The target is a DUF2383 domain-containing protein from Bacillota, and the sequence used here may be a single domain of it. Its site is an almost entirely helical surface, rich in methionine and small residues, with charged side chains among them. The binder is an 83-residue minibinder. All structures and effects on binding described here come from computation, and none has been measured.

Target sequence: MADIKSDSEMLAEIYRNTHYALQSISDVLPETEDEKMQELLKKMHDEYELISGKAALLAKEKDLELKEPNPLKKAMMWSSIKMSTFKDNSRGHIAEMMTQGTVMGTTALLRSLNDSKDNLSDEVRSLCKELLHMEESYEEQFKKYL

Starting binder sequence: EGFFEFYLREFFDSIIEAVEEELYDRNSASFEKIVEKIEELYDEVEKHGDDFSFDEVLSRLREIFRNFGYEFYLEDGRIKITA

In the starting model, binder helix 1 lays F3, F4, F6, Y7 and F11 across target residues that include Y20, M76, M77, S80, M97 and G101. Binder helix 2 lies along the target stretch from P71 to F86. Each mutant is built on the incumbent, the best design up to that point, and compared with it. Mutations always refer to the binder.

The first mutant is E1->S. At the binder's N-terminus, E1 forms a salt bridge with target R16 and a backbone hydrogen bond to target N17. The mutation is expected to make little difference, and the starting design remains the incumbent. Serine only brushes N17, so the salt bridge seems dispensable, perhaps because an ion pair at a mobile chain end gains little over contact with water.

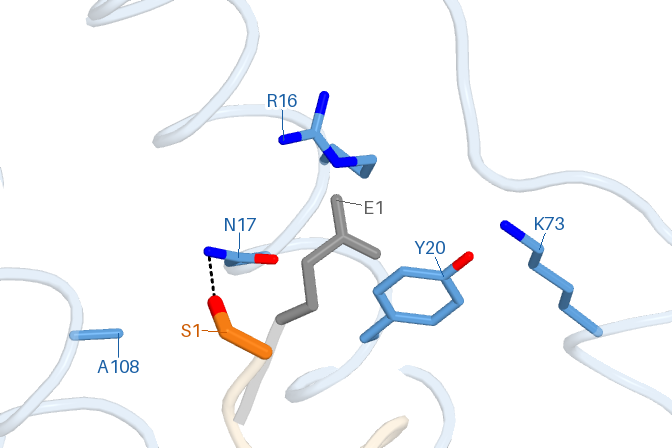
E1->S near target R16, N17 and Y20, with the old side chain in gray, the new one in orange and target residues in blue. Dashes in these pictures mark polar contacts in a single prediction; some don't hold up in repeat predictions, and the text doesn't count them.

K37->L and F54->V come together. K37, in helix 2, rests against target W78, S79 and M83, while F54, in helix 3, grazes target L72. The pair is expected to hurt and is dropped. The mutant has no reliably modelled binding arrangement, so there are no new contacts to read. Lost reach at 37 or lost bulk at 54 could be responsible, but the two cannot be separated.

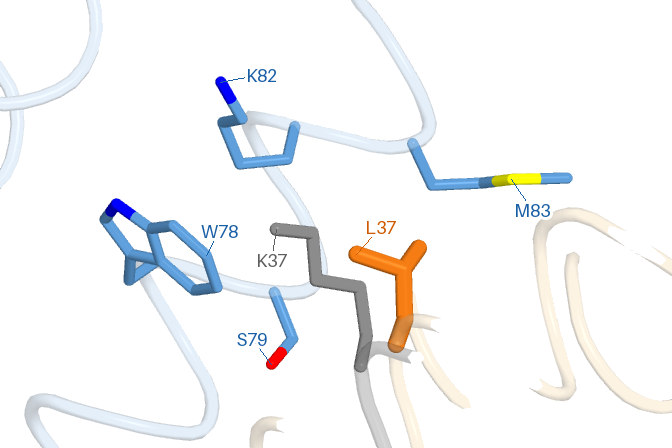
K37->L beside target W78, S79, K82 and M83.

E1->Q keeps the shape of the glutamate that pairs with target R16 and bonds to N17, but removes its charge. Predicted binding is about level, and the incumbent stays. Glutamine makes only glancing contact with those two residues. Together with the serine result, this suggests that position 1 does not need a negative charge.

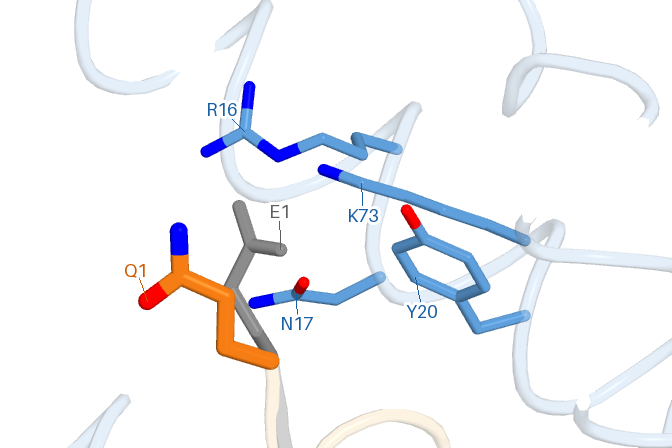
E1->Q with target R16, N17, Y20 and K73.

The next mutant combines E1->S, F3->W, Y7->F and F65->A. E1 has its salt bridge to target R16, and F3 lies against target Y20, A21, M98, G101 and T102. Y7 contacts target S24, M77, S80, I81 and M97, with a backbone hydrogen bond to S80. F65, in helix 3, has no lasting contact with the target. The set is expected to help, and all four mutations enter the incumbent.

W3 keeps the phenylalanine's partners, reaches target S24 and M44, and hydrogen-bonds to target E135. F7 retains the tyrosine's contacts, S1 lies against target Y20, and A65 stays off the interface. The binder also shifts on the target, bringing its F54 against target A75 and its I79 against target M83. Tryptophan is a plausible contributor, since small residues such as A21 and G101 leave room for a large ring and the indole NH can donate to a carboxylate. Still, no single mutation can be credited, and the only one tested alone, E1->S, is neutral in the starting design.

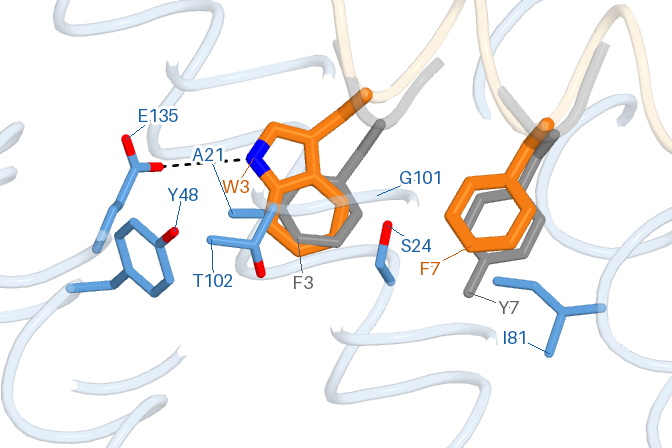
F3->W and Y7->F among target A21, S24, Y48, I81, G101, T102 and E135.

F54->Y adds a hydroxyl to a ring that now sits against target L72, A75 and M76. This is expected to help greatly, and Y54 is carried forward. The tyrosine gives up L72, keeps A75 and M76, and both contacts and hydrogen-bonds to target S79. Binder I15 and L74 also come to rest on target M83. The likely advantage is that the ring covers a nonpolar patch while its hydroxyl finds a polar partner alongside.

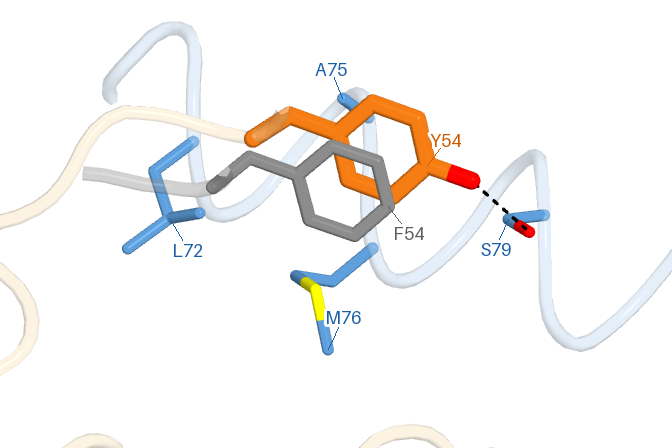
F54->Y against target L72, A75, M76 and S79.

E10->D, F11->Y, Y54->W and R78->G are made at once. E10 skims target S80, and F11 lies over target M76, S79, S80 and M83 with a backbone hydrogen bond to S80. Y54 is bonded to target S79, and R78, in strand 2, leans on target F86. The combination is expected to hurt badly and is set aside. W54 loses A75 and the bond to S79, Y11 loses the bond to S80, and G78 no longer reaches F86. D10 makes only faint contacts, and binder I15 and L74 leave target M83. Any of these losses could contribute.

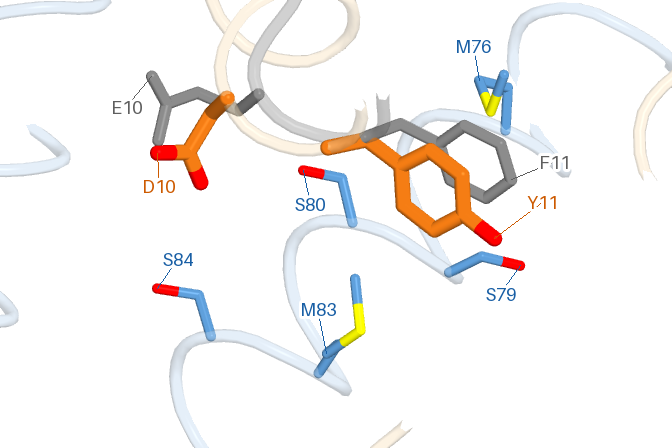
F11->Y and E10->D near target M76, S79, S80, M83 and S84.

Another mutant carries W3->M, F6->W, F7->H and Y54->F. W3 occupies the pocket around target A21 and G101, F6 covers target Q100, G101 and M104, F7 contacts target S24, M77, S80 and I81, and Y54 bonds to target S79. These mutations are expected to hurt severely, and none is kept. The model gives no dependable placement of the binder. Removing the Y54 hydroxyl undoes an earlier gain, and a flexible methionine or polar histidine may replace a large nonpolar ring poorly, but the share of each is unknown.

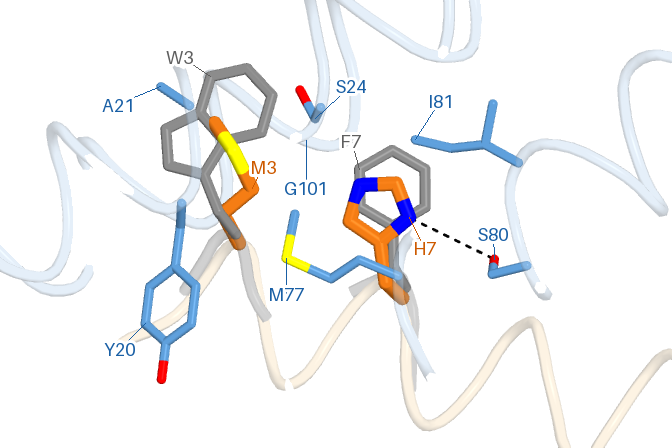
W3->M and F7->H with target Y20, A21, S24, M77, S80, I81 and G101.

F6->Y is paired with L74->E. F6 lies on target Q100, G101 and M104, and L74, in strand 1, touches target M83. The pair is expected to hurt considerably, so the incumbent holds. Y6 keeps the same partners, whereas E74 has no stable contact with the target and binder I15 also loses M83. Placing a charge beside that methionine is the more obvious suspect, although neither mutation is tested alone.

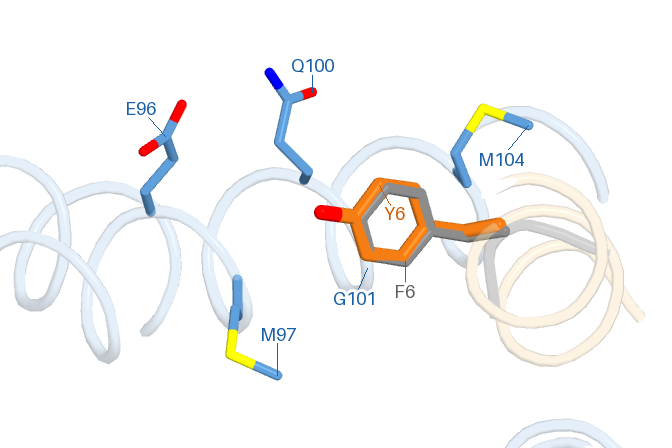
F6->Y next to target E96, M97, Q100, G101 and M104.

Y54->L puts an aliphatic side chain in place of the ring that contacts target A75, M76 and S79 and hydrogen-bonds to S79. It is expected to hurt a great deal and is not adopted. Leucine still touches M76 and S79 but loses A75 and the hydrogen bond. Binder F12 and I15 also lose target M76 and M83, respectively. Since tyrosine outperforms phenylalanine too, hydrophobicity alone appears insufficient here, and reach and a hydroxyl probably both matter.

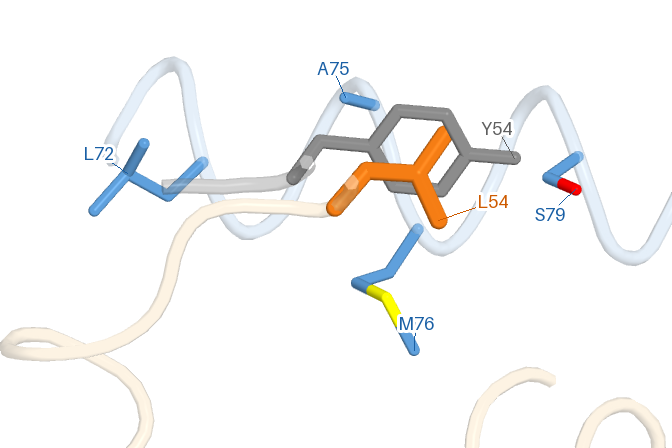
Y54->L beside target L72, A75, M76 and S79.

D76->S changes a binder loop residue that forms a salt bridge with target K82. It is expected to leave binding much as it is, and D76 stays. Serine just grazes target W78 and K82. As at position 1, an ion pair at the edge of the interface seems to add little.

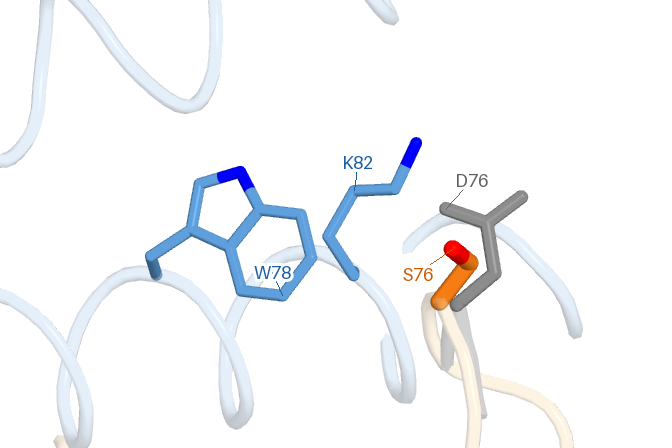
D76->S near target W78 and K82.

F7->E replaces the helix 1 ring that sits among target S24, M77, S80 and I81 and makes a backbone hydrogen bond to S80. The mutation is expected to hurt sharply and is discarded. Glutamate retains only a slight touch on S24, and binder F12 and I15 lose their target methionines. A carboxylate is costly to bury among nonpolar side chains, which probably explains why it fails to occupy the ring's place.

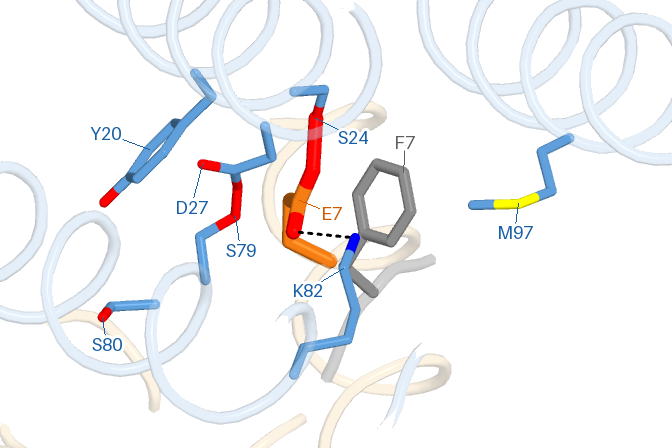
F7->E with target Y20, S24, D27, S79, S80, K82 and M97.

R26->I alters a helix 1 residue that makes no persistent contact with the target. It is expected to hurt heavily, and R26 is retained. Isoleucine makes no such contact either. Elsewhere, binder L74 leaves target M83, while binder R78 and L8 gain target M83 and M76, respectively. These changes do not explain so large a loss, though an effect on the binder's own fold is possible.

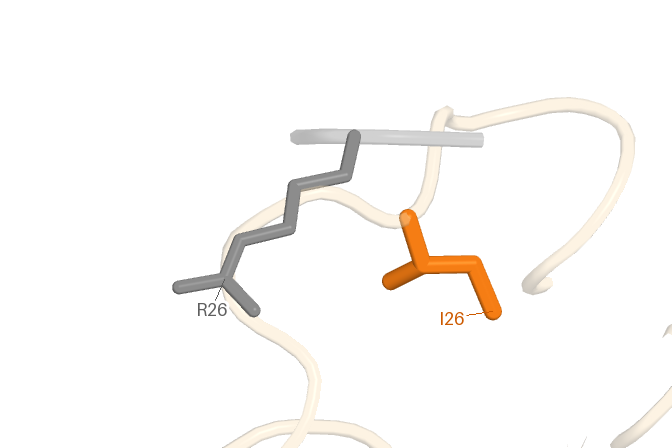
R26->I, with no target residue near enough to be drawn.

E10->Q converts an acid that only skims target S80 into an amide. This is expected to help, and Q10 joins the incumbent. Glutamine hydrogen-bonds to S80, including its backbone. Binder F6 also gains target M97, while binder F7 loses its packing against S80. The probable reason for the gain is that an amide can donate a hydrogen bond to a backbone carbonyl, which a charged carboxylate cannot, and is easier to bury partly.

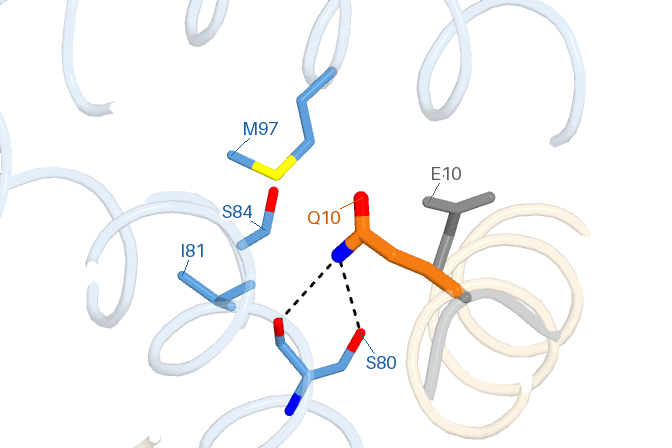
E10->Q beside target S80, I81, S84 and M97.

F4->D and F7->Y are tried together. F4 lies against target Y20, K73 and M77, and F7 against target S24, M77, I81 and M97. The pair is expected to hurt substantially and is not taken up. D4 keeps Y20 and forms a salt bridge with K73 but loses M77. Y7 keeps the phenylalanine's contacts, yet binder Q10 and F11 lose their hydrogen bonds to target S80. Either the missing ring at 4 or the disturbance around S80 could be the cause.

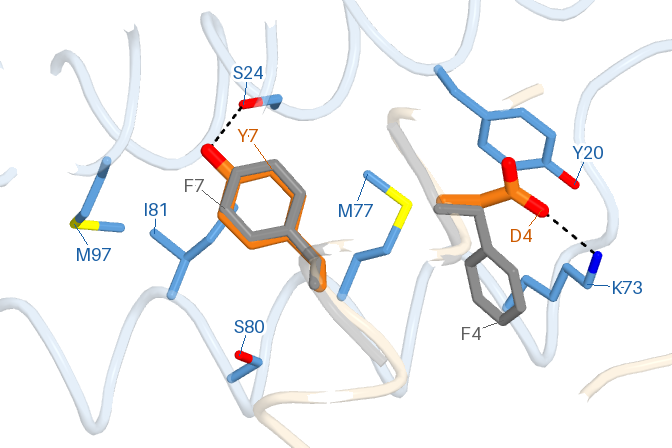
F7->Y and F4->D among target Y20, S24, K73, M77, S80, I81 and M97.

F4->D on its own removes the same ring from target Y20, K73 and M77. It too is expected to hurt greatly, leaving the incumbent unchanged. Aspartate touches Y20 and pairs with K73, and binder S1 settles against target R16 and N17, but the M77 contact is gone. In this background the salt bridge apparently does not repay the lost nonpolar packing. The previous mutant's loss therefore need not involve F7->Y.

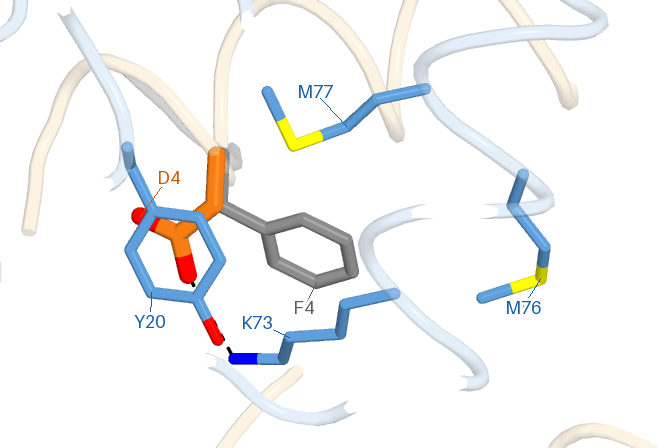
F4->D near target Y20, K73, M76 and M77.

F11->V comes with L74->I. F11 spans target M76, S79, S80 and M83 and makes a backbone hydrogen bond to S80, while L74 rests on M83. The pair is expected to hurt by a wide margin, and both original residues stay. V11 reaches only M76 and S80, without the hydrogen bond, and I74 hardly meets M83. Binder S14 and I15 also lose M83, and Q10 loses its bond to the S80 backbone. Valine is small and a poor helix former, so it may loosen this whole region, though the isoleucine could share the blame.

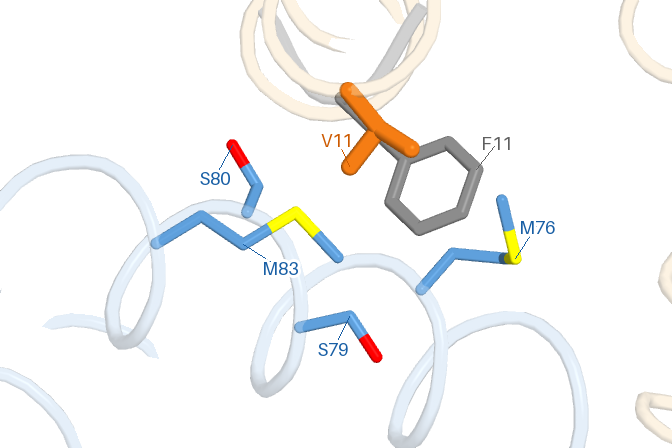
F11->V against target M76, S79, S80 and M83.

F4->D is next combined with F52->M. F4 contacts target Y20, K73 and M77, and F52, in a binder loop, grazes target L72. This pair is expected to help, and both mutations enter the incumbent. D4 again touches Y20 and forms the salt bridge with K73, M52 only grazes L72, and binder S1 gains target N17. Because F4->D alone is strongly unfavorable on the same incumbent, the reversal depends on F52->M, but the contacts do not show why. Methionine might alter the binder's internal packing, and without a test of it alone, D4 could be either useful or merely tolerated.

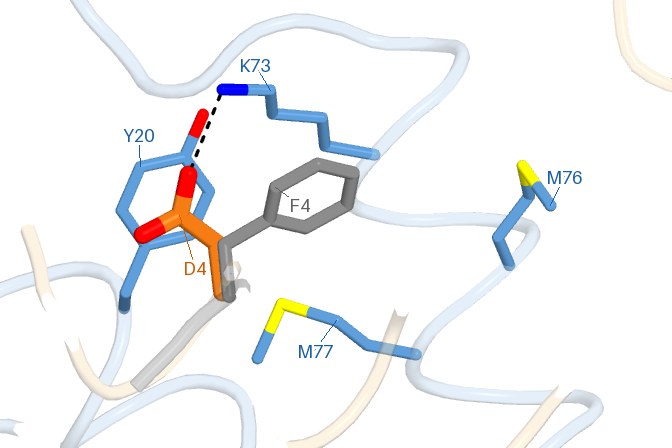
F4->D with target Y20, K73, M76 and M77.

That mutant is the best design overall. It carries E1->S, F3->W, F4->D, Y7->F, E10->Q, F52->M, F54->Y and F65->A. Its interface is modelled with confidence, and it is predicted to bind far better than the starting design.

Final binder sequence: SGWDEFFLRQFFDSIIEAVEEELYDRNSASFEKIVEKIEELYDEVEKHGDDMSYDEVLSRLREIARNFGYEFYLEDGRIKITA

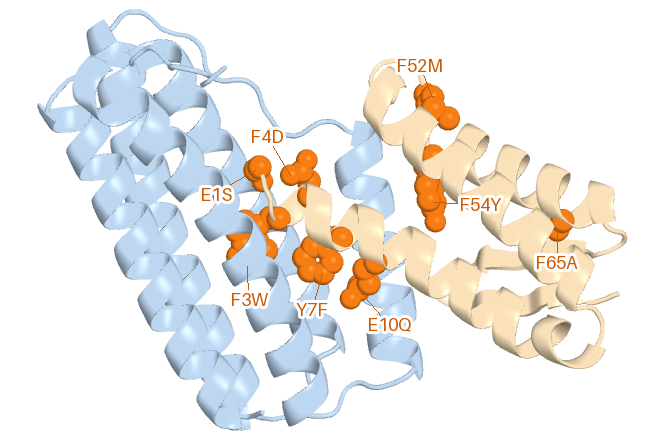
The whole final complex, with the target in pale blue, the binder in pale orange and the side chains that differ from the start as orange spheres.

Against this target, the predictions favor an aromatic face on binder helix 1, supported by well-placed neutral hydrogen bonds. The clearest preferences come from single mutations. Position 54 favors tyrosine, lying on target A75 and M76 and bonding to S79. Position 7 favors a ring over an acid beside target M77 and I81, and position 10 favors glutamine over glutamate at target S80. Evidence from combined mutations supports keeping W3 in the pocket near target A21, G101 and E135, F6 on target G101 and M104, and F11 across target M76 to M83. It also supports nonpolar cover of target M83 by binder I15 and L74, which is disrupted in many of the poorest mutants.

The modelled salt bridges to target R16 and K82 appear optional. The predictions argue against a charge at position 7, leucine at 54, and mutants that shrink F11 or make L74 acidic. Aspartate at 4 is favored only in company with M52, and R26 is best left in place even though it lies away from the interface.